# Designing a minibinder for a PEP-CTERM protein

The target is a PEP-CTERM protein-sorting domain-containing protein from Armatimonadota.

Target sequence: MKKLLGLLAVTSAASFGTAAVYFHATVGIDSMDEYGDPDNVVHLVDLGGGNPVTVNSVAWDVDLFADSPSYLSEISVAIMHTGLSGFTLTPGTGDNFPGSDTYTGGPDALGLVLPDGFLRLEFFEWYDDYIDDWDGVWEDGGLTFDYTVVPEPASMIALGAGFAAVMARRRRK

Starting binder: SEREERGEEGIRLFAEMDAMILDLVKEALASGMSPEEAEERVMAILSAYVERNPGSPVSKVLMQMSDRMVRRKIRKMIREVLA

In silico complex, binder last:
Amino acid sequence: MKKLLGLLAVTSAASFGTAAVYFHATVGIDSMDEYGDPDNVVHLVDLGGGNPVTVNSVAWDVDLFADSPSYLSEISVAIMHTGLSGFTLTPGTGDNFPGSDTYTGGPDALGLVLPDGFLRLEFFEWYDDYIDDWDGVWEDGGLTFDYTVVPEPASMIALGAGFAAVMARRRRK
Amino acid sequence: SEREERGEEGIRLFAEMDAMILDLVKEALASGMSPEEAEERVMAILSAYVERNPGSPVSKVLMQMSDRMVRRKIRKMIREVLA
Repeated sequence: MKKLLGLLAVTSAASFGTAAVYFHATVGIDSMDEYGDPDNVVHLVDLGGGNPVTVNSVAWDVDLFADSPSYLSEISVAIMHTGLSGFTLTPGTGDNFPGSDTYTGGPDALGLVLPDGFLRLEFFEWYDDYIDDWDGVWEDGGLTFDYTVVPEPASMIALGAGFAAVMARRRRK
Repeated sequence: SEREERGEEGIRLFAEMDAMILDLVKEALASGMSPEEAEERVMAILSAYVERNPGSPVSKVLMQMSDRMVRRKIRKMIREVLA
């Protein structure tokens, strides 16, 4: 019993993190150019408050518009850390035509680590060399991120010590 | 499939709308209007067209677009014509 409780305390301390949900509204966001273009809309979101973050998943419920010659399938968002590594999401995948549509999907697992706790969202369009400038809009809706704030090692030790102290007090009684 | 047919029709309708707007842009610029004047002229013509022809395929596409998106398309075509 005591060995099992000690093992659980260590296992629980190793699993510590604060789970949270962030909703990013996508209302009237222009999707202008290919990834990396300085004209693209970029949003930086402080999820970590000074701590690393793991973004566990993304879900979406979005209304998109693609103006010709753009396609709905080209409207995308890069979901990255500030070092420019991460994932791309294309809600209209397979819809190779202009117009308006609504896309709902996820949650999709990401496992994206944000070492500085900042989520970088860049809104862009895929294209090839034979296609003119693209024009798309995220008209309404948003992205829902499930994430975990990973406390500093000192904070993890403090949480484990607090748990052990609670267990020790129970045993006194 | 119905989604494939919708996609093909959408491509055709946007192409028809684009041809109409491009003709209007060319006419406005040929009359000596500045880019800003041409944009406002084309916007006025498109608004009147939608009002008089609300059931037309082009009007249905235009009604899905915000004024901001229509103006952006017009400005892009103006830049292409003047290039």

All structures and binding effects described here come from computation, not from measurement.

## Helix 4 and its neighbors

Q: What happens with K73T, in binder helix 4?

A: The variant is predicted to bind far worse. K73 forms a salt bridge with target D67 and hydrogen bonds to target S68, including its backbone. Short, uncharged threonine is unlikely to replace these, but its placement is too uncertain to tell. The starting binder remains the working design.

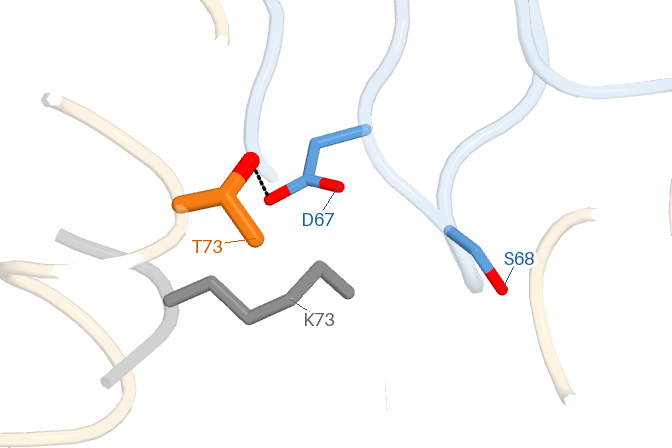
The K73T swap near target D67 and S68, with the old side chain in gray, the new one in orange and target residues in blue. In every panel, a dashed line is a polar contact in that particular model; the text goes by what most predictions agree on, which may be fewer bonds.

Q: How do I11V in helix 1 and M69S in helix 4 fare together?

A: The pair is computed to be unfavorable and is dropped. I11 rests against target F97, and M69 against target F65, D135 and V137. Both swaps remove nonpolar bulk, which may loosen the fit. Neither new residue can be placed reliably, and this variant cannot separate their effects.

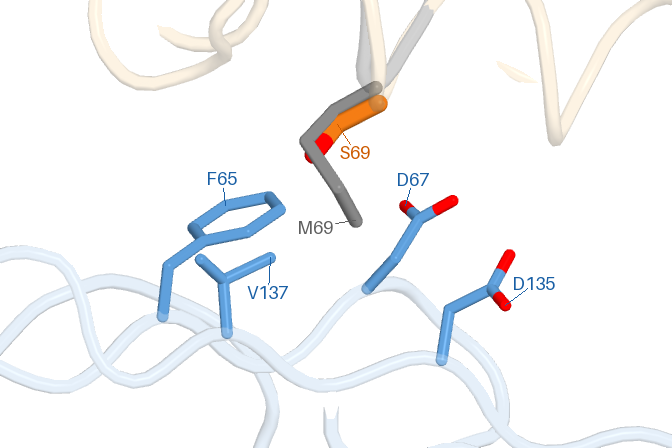
The M69S swap with target F65, D67, D135 and V137.

Q: What does M65H do in the binder loop before helix 4?

A: It is predicted to be advantageous and joins the working design. Methionine touches only target F65. Histidine keeps that contact while also packing against target D67 and hydrogen bonding to it. A compact ring with polar nitrogens plausibly suits a spot where an aromatic residue and an acid meet.

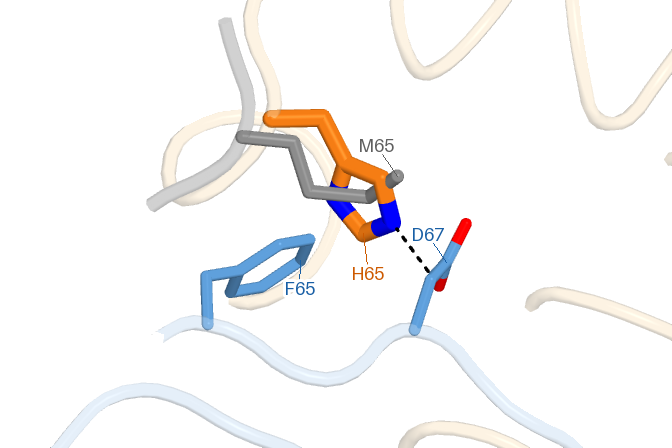
The M65H swap beside target F65 and D67.

## Helices 1 and 3 and the target loops

Q: What is the effect of I11K in helix 1?

A: This variant is expected to be a much weaker binder, so isoleucine stays. Lysine retains the contact with target F97, reaches target Y71 and hydrogen bonds to the backbone of target N96, while binder H65 stops packing against target D67. The added contacts may not repay the cost of putting a charge in a nonpolar spot.

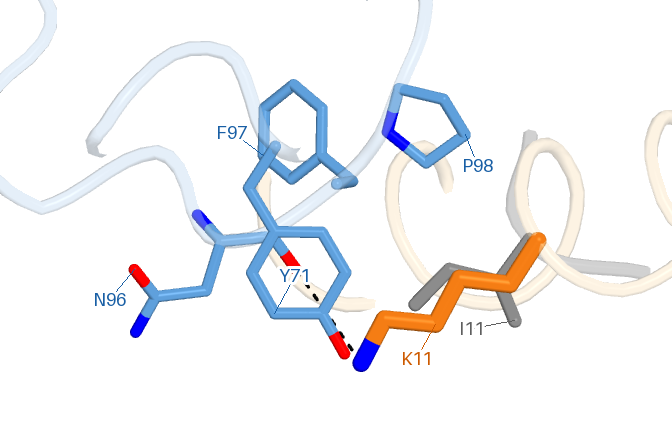
The I11K swap among target Y71, N96, F97 and P98.

Q: What comes of combining D18N in helix 1 with R79L in helix 4?

A: The combination is predicted to be highly damaging and is discarded. Position 18 hydrogen bonds to target S68 as either residue, and position 79 has no consistent target contact before or after. Binder K73 does lose a hydrogen bond to target S68. Perhaps D18 helps position that lysine, but the contacts do not explain so large a drop or assign it to either swap.

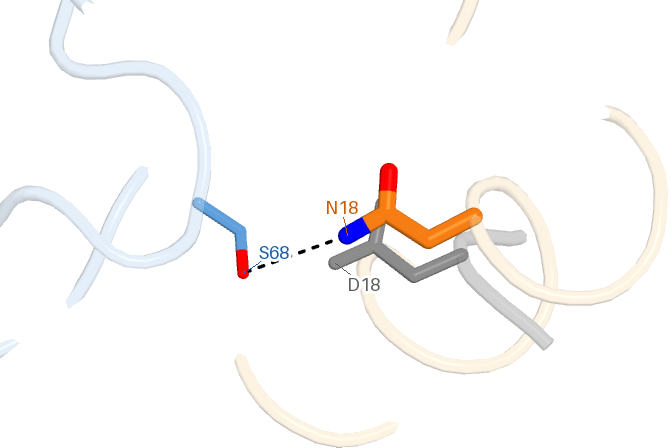
The D18N swap next to target S68.

Q: How does G10E in helix 1 compare with the working design?

A: It is inferior by the score and is not kept. Glycine only grazes target P98, whereas glutamate lies against target F97 and P98. Binder K73 gains packing with target D67, and binder H65 loses it. A carboxylate may be a poor match for these nonpolar rings, especially on an acidic target.

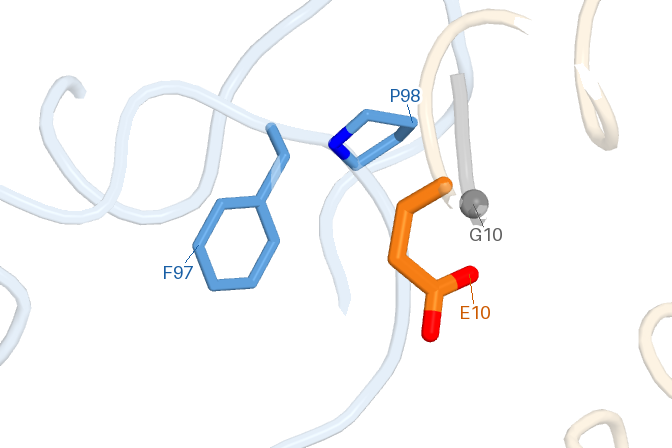
The G10E swap with target F97 and P98.

Q: What about Q64F, in binder helix 3?

A: The variant is predicted to bind worse, so glutamine stays. Both side chains lean on target F65, and the ring finds no new partner. A rigid, bulky group may fit less well than a flexible one, though the contacts alone do not show why.

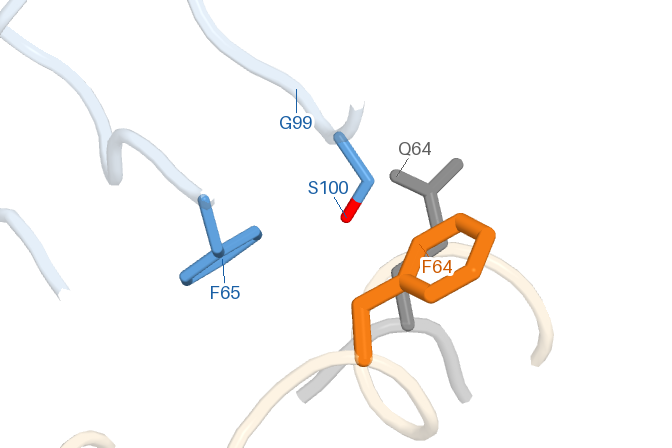
The Q64F swap near target F65, G99 and S100.

Q: What does G10M do in helix 1?

A: The swap is computed to be favorable and enters the working design. In place of glycine's faint contact with target P98, methionine packs against target F97. Glutamate reaches that ring too, so the benefit probably comes from covering it with an uncharged, hydrophobic side chain.

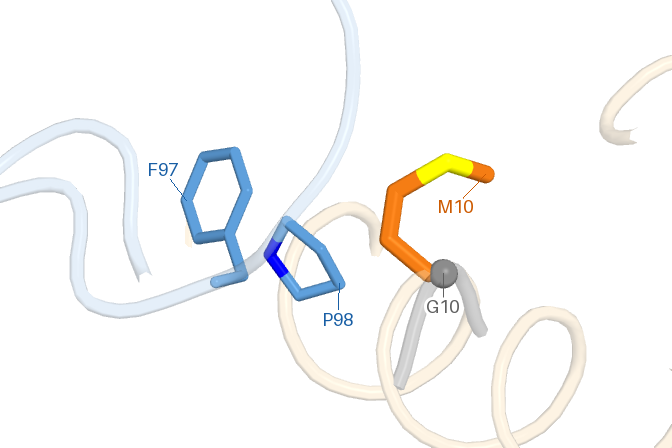
The G10M swap beside target F97 and P98.

## The acidic edges and the patch around target F65

Q: How do R6H in helix 1 and K76R in helix 4 perform as a pair?

A: This variant is expected to be a stronger binder, and both swaps are carried forward. Position 6 trades a salt bridge with target D101 and a hydrogen bond to the backbone of target S100 for packing on target F97. K76 just brushes target W134 in the working design, while arginine packs against target D133 and forms salt bridges with D133 and D135. Either change could account for the gain.

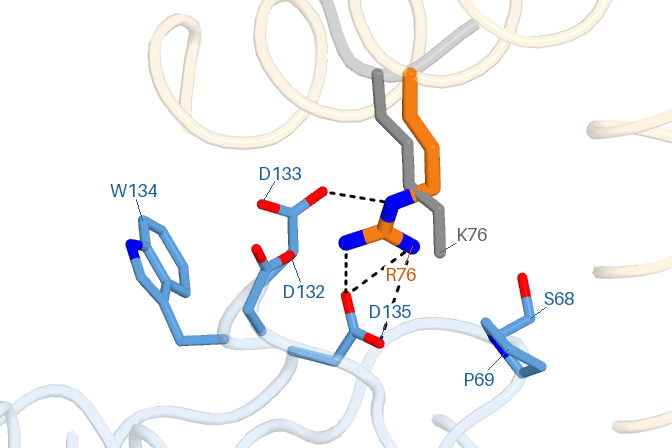
The K76R swap near target D133, W134 and D135.

Q: What follows from R3K in helix 1 together with H65A in the loop?

A: The pair is predicted to bind worse and is left out. R3 forms salt bridges with target D95 and D101; lysine keeps only the first, while packing on target D95 and F97. Alanine still touches target F65 but loses histidine's contacts with target D67.

Elsewhere, binder D18 sits close to the like-charged target D67, binder R72 loses its hydrogen bond to the backbone of target W134, and binder Q64 gains packing on target S100. Each swap gives up an acidic partner, so either may contribute.

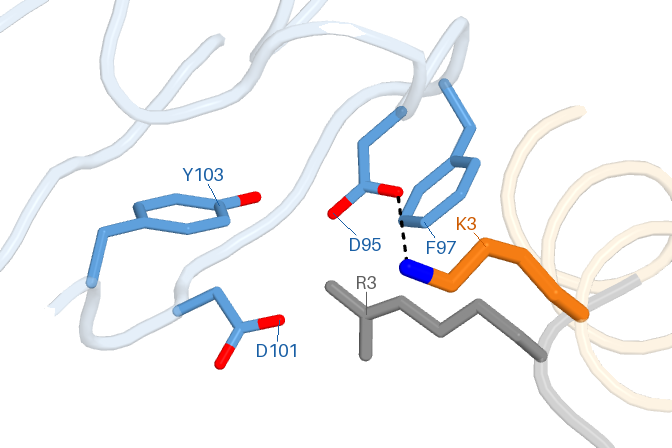
The R3K swap with target D95, F97, D101 and Y103.

Q: What results from E8K in helix 1 plus Q64M in helix 3?

A: The swaps are predicted to be tolerated, with no clear gain, and are not adopted. Position 8 makes no lasting target contact with either charge. Q64 now packs on target F65 and hydrogen bonds to the backbone of target S100. Methionine keeps the packing and exchanges the bond for contact with target G99.

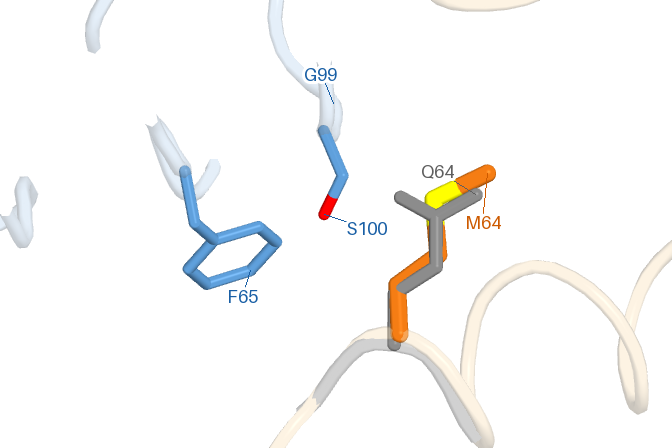
The Q64M swap near target F65, G99 and S100.

Q: And Q64M alone?

A: It is computed to be neutral, so Q64 remains. Methionine again rests on target F65 and G99, and that packing may offset the lost bond to target S100. The matching outcomes suggest that E8K has little effect.

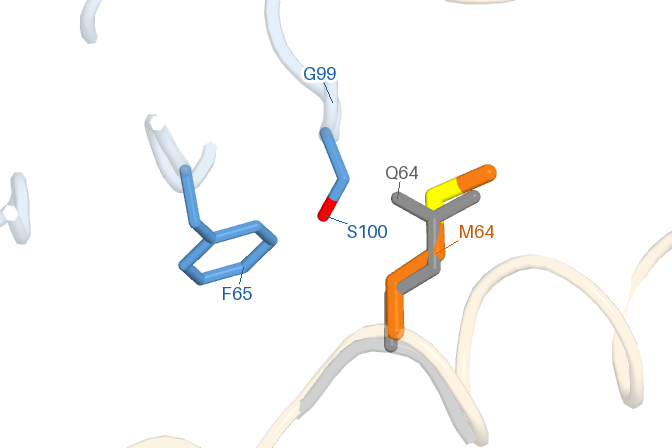
The Q64M swap on its own, with target F65, G99 and S100.

Q: What does R76I do in helix 4?

A: The variant is predicted to bind about as well, and the working design keeps arginine. Isoleucine still packs against target D133 but cannot form the salt bridges to D133 and D135. Those bridges apparently add little, perhaps because water competes for the charges.

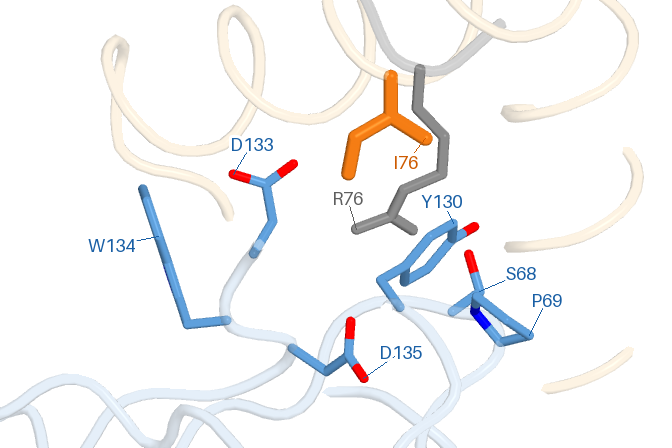
The R76I swap beside target D133, W134 and D135.

Q: How does H65R fare in the binder loop?

A: It is predicted to be severely damaging, so histidine stays. Arginine touches target F65 but, despite its positive charge, loses the packing and hydrogen bond with target D67. Binder Q64 also loses its contacts with target F65 and S100. Shape seems to matter more than charge here, with the long side chain possibly disturbing its neighbor.

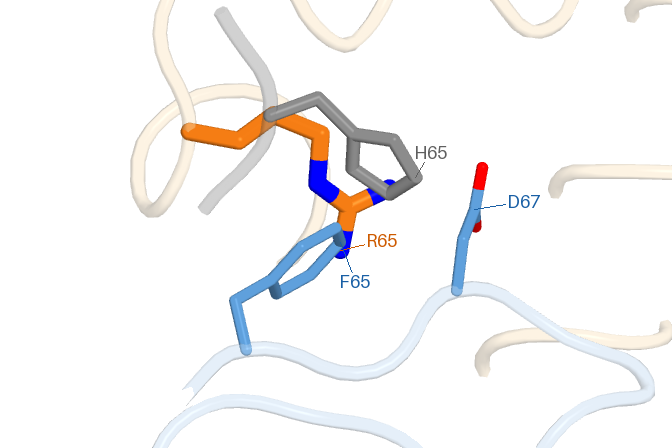
The H65R swap next to target F65 and D67.

Q: What happens when Q64F in helix 3 is paired with R68Y in helix 4?

A: The variant is far inferior by the score and is set aside. F64 contacts target F65 but lacks the bond to target S100. R68 has a salt bridge with target D30 and packs on target W134, whereas tyrosine offers only a hydrogen bond to D30. Binder R72 also loses its bond to the W134 backbone. Q64F alone costs less in an earlier working design, which suggests that R68Y adds to the loss.

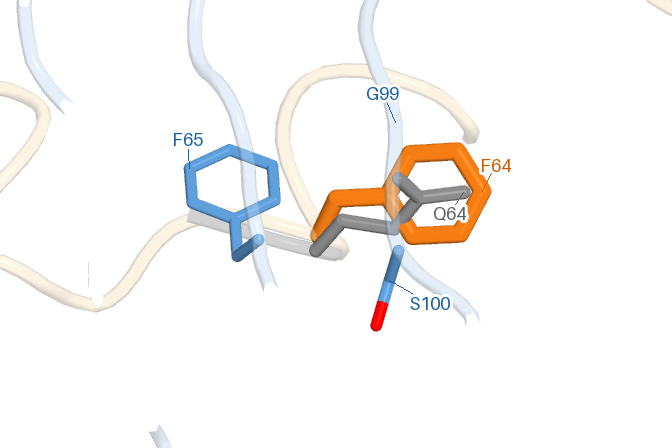
The Q64F swap with target F65, G99 and S100.

Q: What is the effect of reversing an earlier swap with R76K?

A: Predicted binding is essentially unchanged, and R76 is retained. Lysine gives up arginine's salt bridges and only skims target D133, W134 and D135. Since reversing K76R costs so little, R6H probably supplies most of that pair's gain.

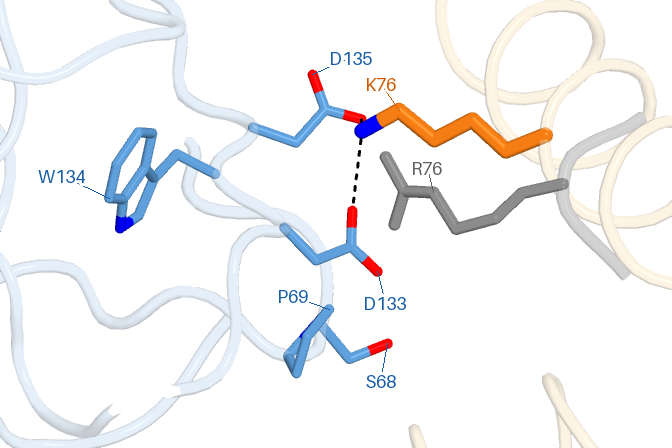
The R76K swap near target D133, W134 and D135.

Q: What does I11V do by itself in helix 1?

A: It is predicted to be tolerated without being an improvement, so I11 stays. Valine, also branched and hydrophobic, preserves the packing on target F97. This points to M69S as the likelier problem in the earlier pair, although the working design has changed since then.

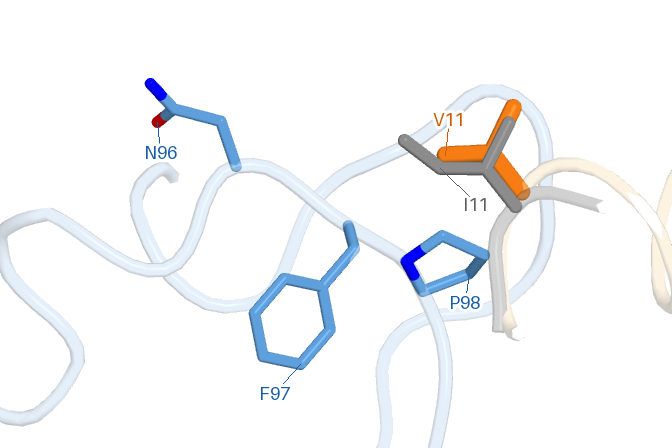
The I11V swap with target N96, F97 and P98.

## The whole interface

The best design carries R6H, G10M, M65H and K76R. It is predicted to bind far better than the starting binder, and its interface is modelled with confidence.

Final binder: SEREEHGEEMIRLFAEMDAMILDLVKEALASGMSPEEAEERVMAILSAYVERNPGSPVSKVLMQHSDRMVRRKIRRMIREVLA

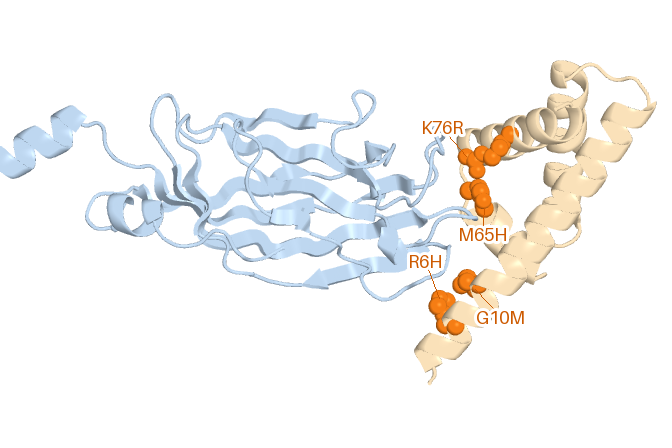
The final complex, with the target in pale blue, the binder in pale orange and side chains that differ from the start as orange spheres.

The predictions favor covering target F97 with uncharged side chains: histidine at binder position 6, methionine at 10, and isoleucine or valine at 11. Around target F65, they favor histidine at binder position 65, which also bonds to target D67, flexible glutamine or methionine at 64, and probably a long nonpolar residue at 69. Binder F14 packs between these two areas but is untested.

Basic residues meet the surrounding acids. Binder K73, at target D67 and S68, has the clearest support. Binder R3, at target D95 and D101, and binder R68, at target D30, look worth keeping, though both are changed only in pairs. Binder R72 pairs with target D135 and is untested, while position 76 accepts arginine, lysine or isoleucine.

The predictions argue against glutamate at binder position 10, lysine at 11, phenylalanine at 64, arginine at 65, threonine at 73, and D18N combined with R79L. They favor side chains that match the local shape and chemistry over those that merely add contacts or positive charge.